Mutants of a nanobody against a LexA family protein

The target is a LexA family protein from Erysipelotrichales, and the sequence shown may be one domain of it.

Target, numbered sequentially: MPTSYKEYFANYAKGDSMIGAGINDGDLLVFEKTNVLDNGSIGAFCVDNEEAVCKRIRKSEQGLIMLLPANEKYDPIIVDVENTCFRIVGKLALVISKR

Starting nanobody, also numbered sequentially: QVQLQESGGGLVQAGGSLRLSCAASGRTFSTFYMGWFRQAPGKEREFVAAIILSSGKTYDADSVKGRFAISRDNAKNTVYLQMNSLKPEDTAVYYCAASGRKTLSTNSERYSYWGQGTQVTVSS

Computed backbone of the complex, before any changes:
């Protein structure tokens, strides 16, 4: 049988920017390492070599990368990859919350 | 050290058009994107549209999508806001803003330079 290799990493959610997607401050987020995500997916991203953020990715019709919060108090992060380093680091696989 | 001067505001009937201009001067090489905000009486300042100066890519607020178009002329250090199909709810003071940050933002706090505003009034 072929073996499947998937690499994962975990980080704790910081803040409440994704609360509308069921992610609360302090939740443990498990990401599958990947550099490919479907439009509308939640993932981990690095912008301009800064620490990774968790957001929903969307691509505009003009090719801008939009990293969208799930909380109206927060602004989108909008990236033009022609001007700014951008990396997809992982795809959100699991959210572990306290009960 | 970037100065912004808006022009082109005025009174227009609903359904009409206006074009706003924003001329930038000073250390314009330190700005990466420019945008428009608006503020109606009794309301908070609202993002309208922004353009990335190097690529010409734009991002528009949903409330104006399809009706307003931001554009640029880098040779003149000027951005424009073409406003079509104007509605009375578009009545506001329109402000030009510029940012030296590399990520485009809809948050007015991310813009370091501001014009003094131009009034747009849309009558029914």
């Amino acid at each position: 049988m072929p073996t499947s290799y998937k690499e994962y990493f975990a980080n704790y959610a910081k803040g409440d920017s994704m609360i509308g997607a069921g992610i609360n401050d302090g939740d443990l987020l498990v990401f599958e390492k990947t550099n490919v995500l479907d439009n509308g997916s939640i993932g981990a991203f690095c912008v301009d070599n800064e620490e990774a953020v968790c957001k929903r990715i969307r691509k505009s019709e003009q090719g801008l990368i939009m990293l969208l919060p799930a909380n109206e108090k927060y602004d989108p992060i909008i990236v033009d990859v022609e001007n700014t380093c951008f990396r997809i680091v992982g795809k959100l696989a699991l959210v572990i919350s306290k009960r | 050290q970037v100065q912004l001067q808006e022009s082109g505001g005025g009174l227009v009937q609903a359904g009409g058009s206006l074009r706003l201009s924003c001329a930038a001067s000073g250390r314009t090489f330190s700005t990466f994107y420019m945008g428009w905000f608006r503020q109606a009486p009794g309301k908070e300042r609202e993002f309208v549209a922004a353009i990335i100066l190097s690529s010409g890519k734009t991002y528009d607020a949903d409330s104006v999508k399809g009706r307003f178009a931001i554009s640029r002329d880098n040779a003149k250090n000027t951005v424009y806001l073409q406003m079509n199909s104007l509605k009375p709810e578009d009545t506001a003071v329109y402000y030009c803003a510029a940012s030296g940050r590399k990520t485009l933002s809809t948050n007015s706090e991310r813009y370091s330079y501001w014009g003094q505003g131009t009034q747009v009034t849309v009558s029914s």

The structures are computed models, and each change in binding is a computer's estimate from those modelled interfaces; nothing here was measured.

The first mutant changes threonine 106 to valine, in CDR3 of the nanobody. It ranks higher than the starting design and becomes the running best. Thr106 has only marginal contact with the target's Asp75, Pro76 and Ile78, whereas Val106 settles against Asp75. Valine is about the same size as threonine but swaps a hydroxyl for a methyl, and that may suit a spot with Pro76 and Ile78 nearby. Val106 is carried forward.

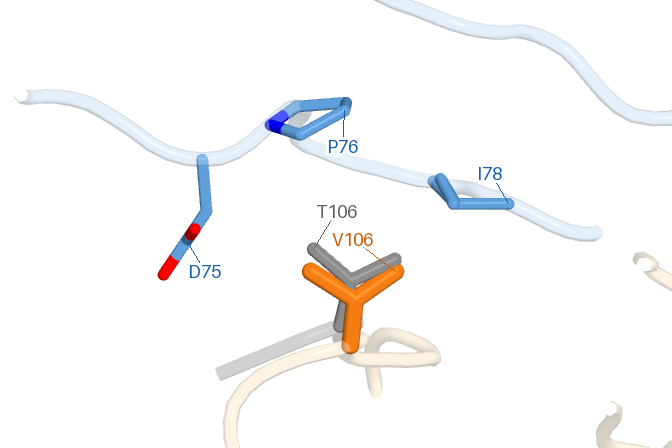
Threonine 106 to valine, with the old side chain in gray, the new one in orange, and target residues Asp75, Pro76 and Ile78 in blue. Here and below, any dashes link polar atoms that lie close in one sampled model; the text follows the consensus of the predictions, so the two can differ.

The next mutant changes lysine 102 to asparagine, also in CDR3. It ranks lower than the running best, which stays as it is. Lys102 makes a hydrogen bond from its backbone to the target's Thr84. Asn102 keeps that bond and adds another to Asp48, so the contact count alone would not predict the drop. One plausible cost is the loss of lysine's positive charge close to an acidic residue.

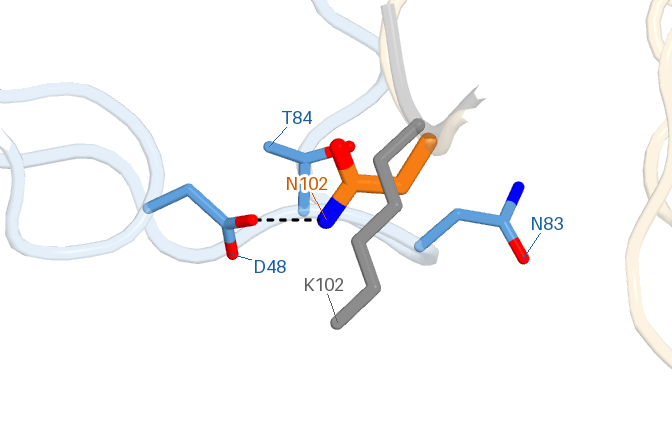
Lysine 102 to asparagine, shown with target residues Asp48, Asn83 and Thr84.

In CDR2, the mutation threonine 58 to serine leaves the predicted ranking essentially unchanged, and the running best is kept. Thr58 hydrogen-bonds to the target's Gln62 through its backbone and also through its side chain, and Ser58 does both as well. Serine retains the hydroxyl and loses only a methyl, which probably matters little here.

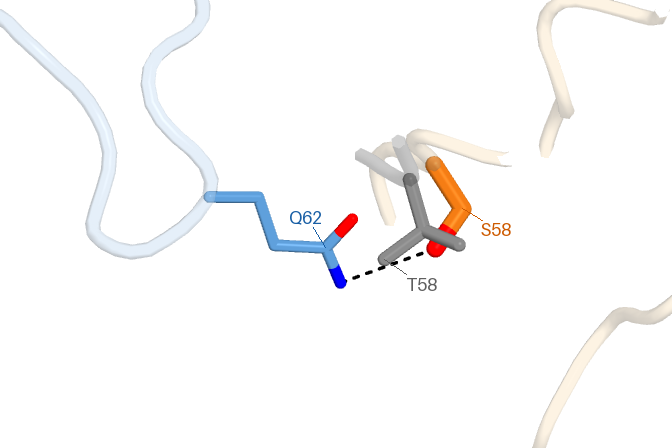
Threonine 58 to serine, shown with target residue Gln62.

Leucine 104 to glycine, back in CDR3, ranks far lower, so the running best stands. Leu104 pairs backbone to backbone with Ile78, on a strand of the target, and lays its side chain against the same residue. The model gives no reliable placement for the glycine mutant, so its contacts cannot be compared. Glycine has no side chain to cover Ile78, and that loss of nonpolar contact is the likely problem.

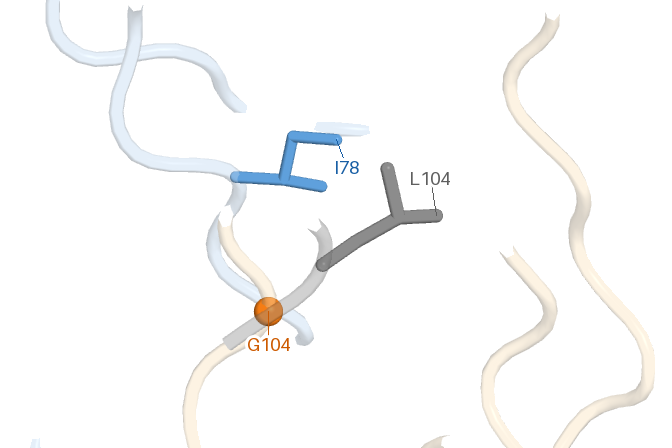
Leucine 104 to glycine, shown with target residue Ile78.

The mutation lysine 57 to tryptophan, in CDR2, comes out far behind in the prediction and is not kept. Lys57 forms salt bridges with the target's Asp80 and Glu82, and its chain lies along Gln62, Leu64 and Asp80. The tryptophan mutant again has no dependable modelled pose. Tryptophan is large and uncharged, so it cannot replace the salt bridges, which probably accounts for at least part of the loss.

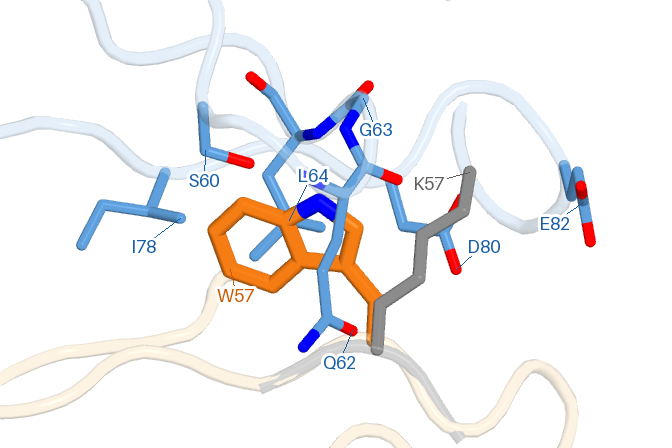
Lysine 57 to tryptophan, with the mutant laid onto the earlier design's pose, alongside target residues Ser60, Gln62, Gly63, Leu64, Ile78, Asp80 and Glu82.

Position 58 is changed again, this time from threonine 58 to phenylalanine. The predicted effect is positive, and Phe58 joins Val106 in the running best. Both hydrogen bonds from Thr58 to Gln62 disappear, and the phenylalanine ring rests on Gln62 instead. Elsewhere, the binder's Lys102 comes into contact with the target's Asp48. The broad aromatic surface may cover Gln62 well enough to outweigh the lost hydrogen bonds.

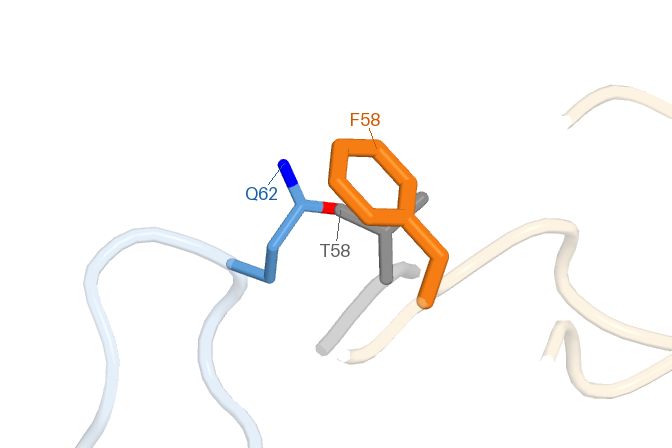
Threonine 58 to phenylalanine, shown with target residue Gln62.

Lysine 102 to aspartate reverses the charge at that CDR3 position. This mutant ranks far lower, and the running best is unchanged. In the running best, Lys102 touches Asp48 and bonds to Thr84 through its backbone; for Asp102 the model offers no trustworthy pose. A negative side chain facing Asp48 would be expected to meet repulsion.

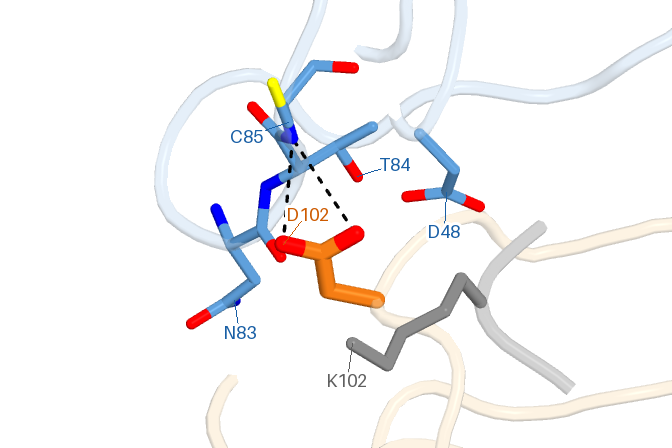
Lysine 102 to aspartate, shown with target residues Asp48, Asn83, Thr84 and Cys85.

The mutation asparagine 107 to leucine, in CDR3, is predicted to bind much more weakly, and it is dropped. Asn107 hydrogen-bonds to the target's Asp75. Leu107 still touches Asp75 but no longer makes the bond. A nonpolar side chain cannot satisfy a charged partner in that way, which is a reasonable explanation for the drop.

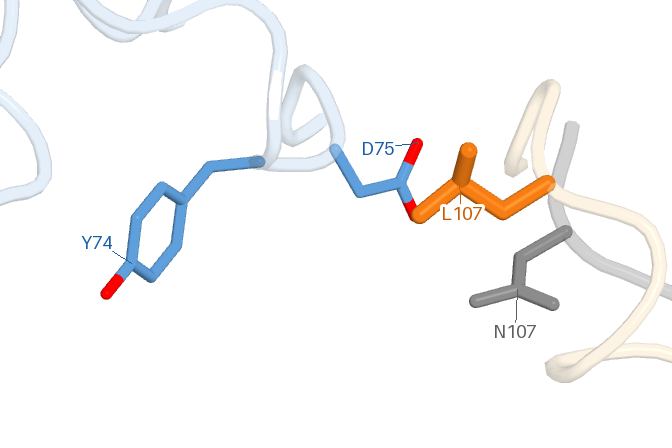
Asparagine 107 to leucine, shown with target residues Tyr74 and Asp75.

Leucine 104 to isoleucine is a gentler change at a position already seen. It ranks lower than the running best and is not carried forward. Ile104 keeps both the backbone pairing with Ile78 and the side-chain contact, while the binder's Lys102 gains contact with Thr84. The listed contacts therefore do not explain the result. Isoleucine is equally greasy but differently branched, so its shape may fit less well.

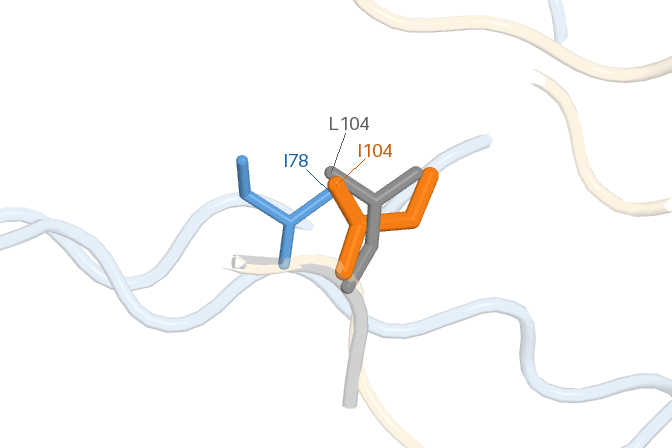
Leucine 104 to isoleucine, shown with target residue Ile78.

Asparagine 107 to aspartate is nearly the same size but adds a negative charge. The mutant falls far behind the running best. The hydrogen bond to Asp75 gives way to two negative charges close together, and repulsion between them is the likely reason. Around it, Lys57 picks up contact with Gln62, while Lys102 loses its contact with Asp48.

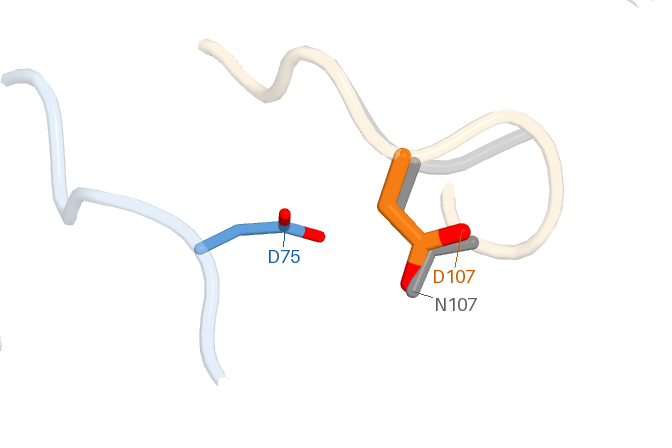
Asparagine 107 to aspartate, shown with target residue Asp75.

Serine 55 to glycine, in CDR2, also ranks far lower, and the running best stays. Ser55 hydrogen-bonds to the target's Asp80, and Gly55 has no lasting contact with the target. The disturbance spreads: Lys57 loses its salt bridge with Glu82, and Lys102 its contact with Asp48. Removing the hydroxyl that can bond to Asp80 is probably where the trouble begins.

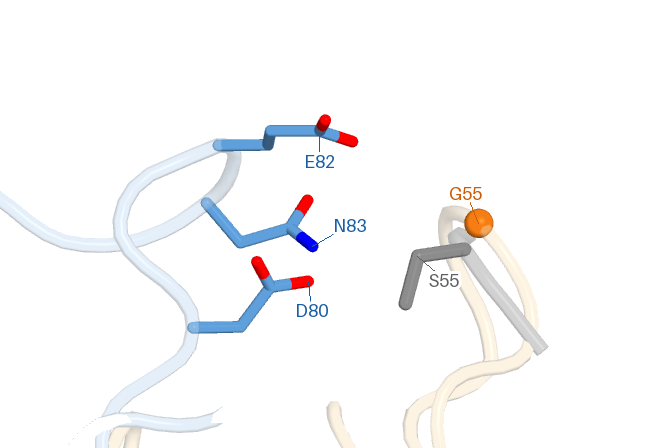
Serine 55 to glycine, shown with target residues Asp80, Glu82 and Asn83.

With threonine 103 to phenylalanine, in CDR3, the predicted effect is strongly negative. Thr103 sits against the target's Ile77. Phe103 reaches Val47 and Val79 as well, all on strands, so it gains nonpolar contact and still loses rank. The contacts do not say why; the ring may simply be too bulky for this place.

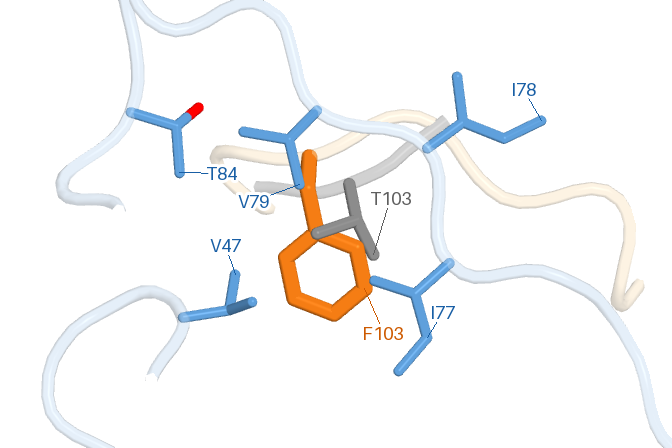
Threonine 103 to phenylalanine, shown with target residues Val47, Ile77, Ile78, Val79 and Thr84.

Asparagine 107 to histidine puts a polar ring beside Asp75. It ranks far lower than the running best, which is retained. The hydrogen bond made by Asn107 is the reference point, but the histidine mutant has no confidently modelled pose to set against it. Histidine can hydrogen-bond too, so polarity alone does not explain the loss; its greater size may be harder to accommodate.

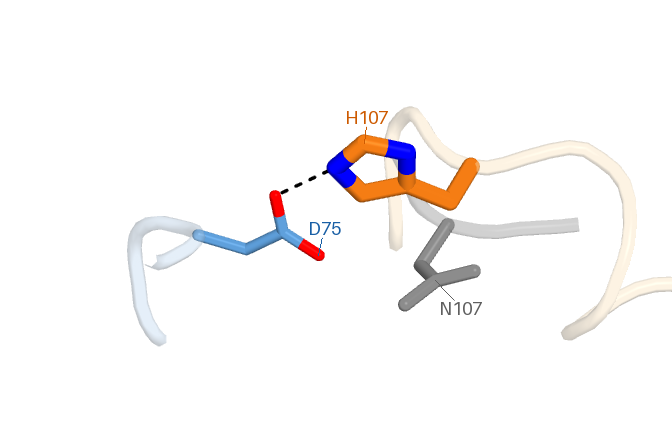
Asparagine 107 to histidine, shown with target residue Asp75.

Threonine 103 to tyrosine is another aromatic mutation at that position. It is predicted to bind more weakly than the running best and is set aside. Tyr103 keeps the contact with Ile77 and adds Val47. Once more, wider contact does not bring a better rank, and side-chain bulk is a possible cause.

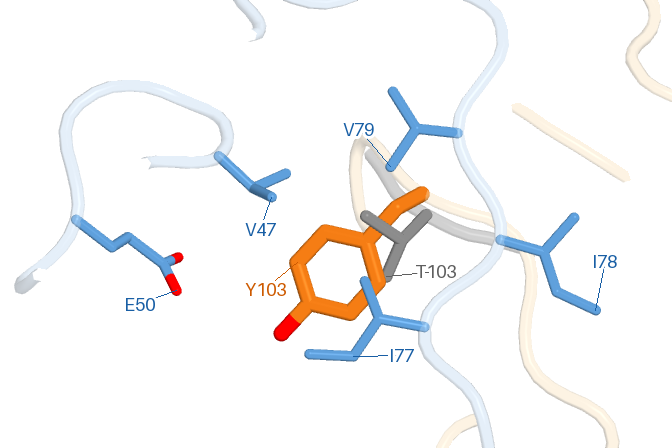
Threonine 103 to tyrosine, shown with target residues Val47, Glu50, Ile77, Ile78 and Val79.

Phenylalanine 58 to leucine tests the aromatic ring now present in CDR2. The mutant ranks lower, so Phe58 stays. The ring's contact with Gln62 is lost, and Leu58 instead makes a hydrogen bond to Gln62 from its backbone. Leucine is nonpolar but smaller and not aromatic, so it probably offers Gln62 less surface.

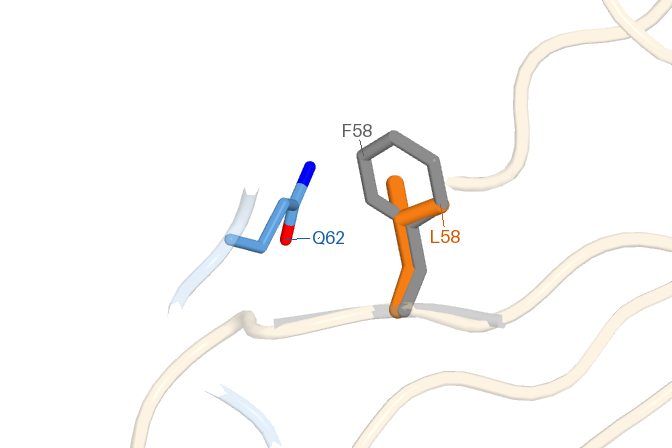
Phenylalanine 58 to leucine, shown with target residue Gln62.

Glycine 100 to lysine lies in CDR3, away from direct contact. It comes out behind in the prediction, and the running best is kept. Neither Gly100 nor Lys100 holds a steady contact with the target. What changes is elsewhere: Ser54 loses its hydrogen bond to Asn83, and Lys102 its contact with Asp48. A long, charged side chain in place of glycine may disturb the loop, though the contacts show this only indirectly.

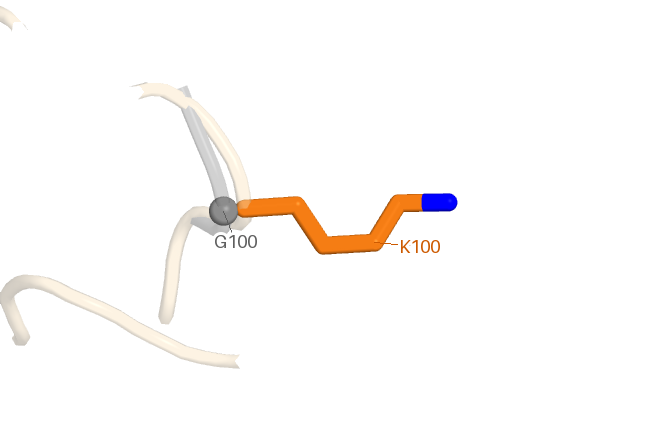
Glycine 100 to lysine, where no target residue lies close enough to be drawn.

Asparagine 107 to glutamate brings a longer, negatively charged side chain to Asp75. The mutant ranks far lower and is not kept. The model cannot place it with confidence, so there is no new contact to compare with Asn107's hydrogen bond. Repulsion between like charges is the simplest explanation.

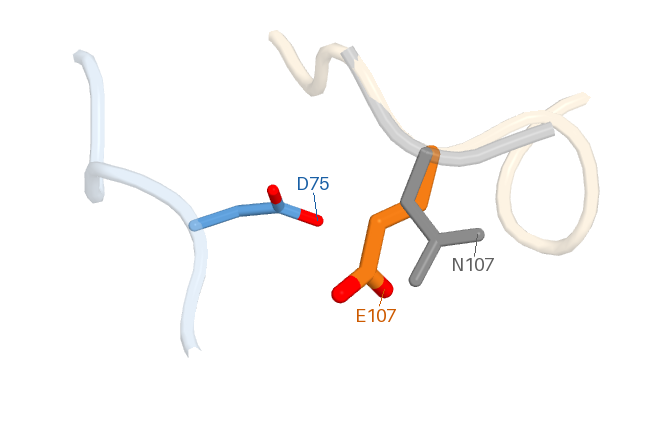
Asparagine 107 to glutamate, shown with target residue Asp75.

Serine 54 to arginine, in CDR2, ranks higher than the running best and replaces it, alongside Val106 and Phe58. Ser54 hydrogen-bonds to the target's Asn83. Arg54 gives up that bond and lies against Asn83 instead. Its much larger side chain probably covers more of Asn83 than serine could.

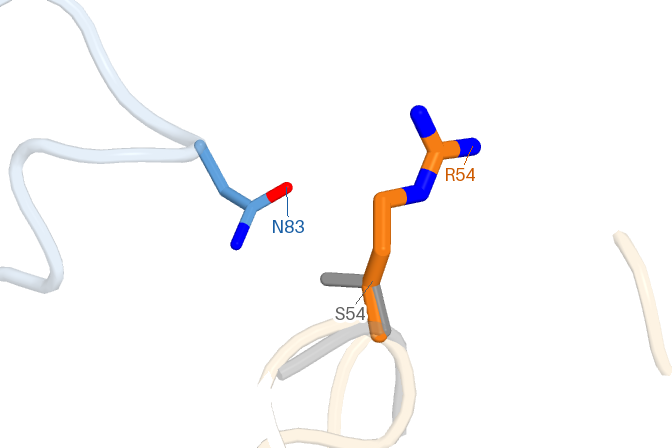
Serine 54 to arginine, shown with target residue Asn83.

Tyrosine 59 to methionine, in CDR2, ranks lower, and the running best is unchanged. Tyr59 rests on the target's Met66 and Ile78. Met59 touches both and also Leu64, while Asn107 gains a further contact with Asp75. More contacts again accompany a lower rank, so they do not explain it; the loss of the aromatic ring may matter.

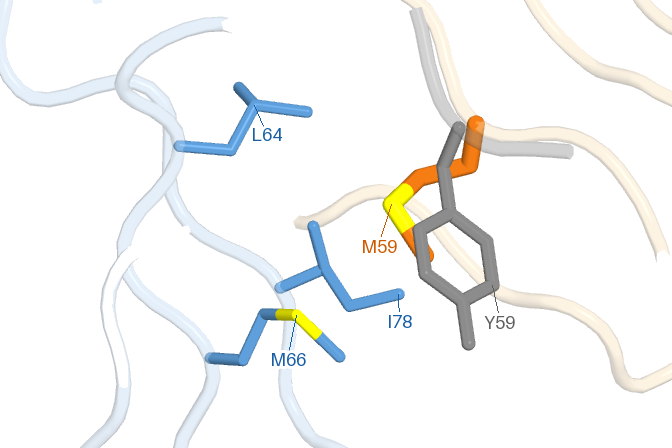
Tyrosine 59 to methionine, shown with target residues Leu64, Met66 and Ile78.

That was the last mutant. The overall best design is the one carrying Val106, Phe58 and Arg54, and it ranks far higher than the starting nanobody. Confidence in its modelled interface is only moderate, and whether it binds in reality is unknown.

Final design: QVQLQESGGGLVQAGGSLRLSCAASGRTFSTFYMGWFRQAPGKEREFVAAIILRSGKFYDADSVKGRFAISRDNAKNTVYLQMNSLKPEDTAVYYCAASGRKTLSVNSERYSYWGQGTQVTVSS

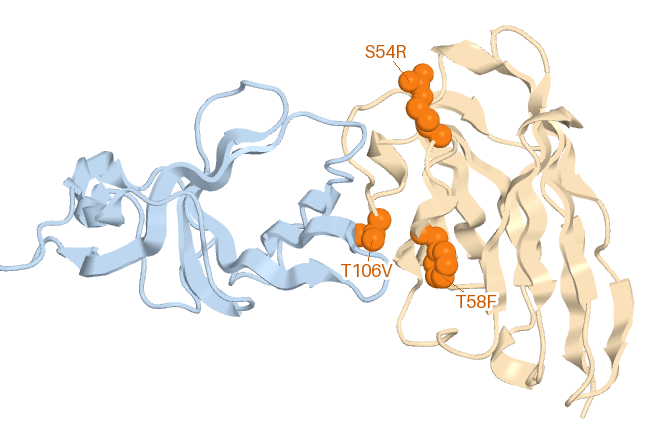
The whole final complex, with the target in pale blue, the binder in pale orange, and the side chains that differ from the start as orange spheres.

The predictions favor a binder that meets this target with two loops. In CDR3, Leu104 lies on Ile78 and pairs with its backbone; the position seems to want leucine itself, since isoleucine ranks lower and glycine far lower. Asn107, bonded to Asp75, is the least tolerant position tried: leucine, aspartate, histidine and glutamate all fall far behind, so a small, neutral, polar side chain is the one to keep. Beside it, valine is favored over threonine at 106. At 103, threonine against Ile77 is preferred to phenylalanine or tyrosine, even though both rings touch more of the target.

Acidic residues shape much of the rest. Lysine is favored at 102, near Asp48, over asparagine and especially aspartate. Lys57 bridges Asp80 and Glu82, and its one replacement, tryptophan, does badly. Ser55 should keep its hydrogen bond to Asp80. In CDR2, an aromatic ring suits position 58 over Gln62, better than threonine or leucine, and tyrosine is preferred to methionine at 59. Arginine at 54, against Asn83, is favored over serine, the only other residue tried there.

What to avoid is negative charge facing Asp48 or Asp75, bulky rings at 103, and loss of the side chain at 55 or 104. Lysine at position 100 is also disfavored, despite touching nothing. Finally, added contacts are a poor guide by themselves: several mutants gain them and still rank lower.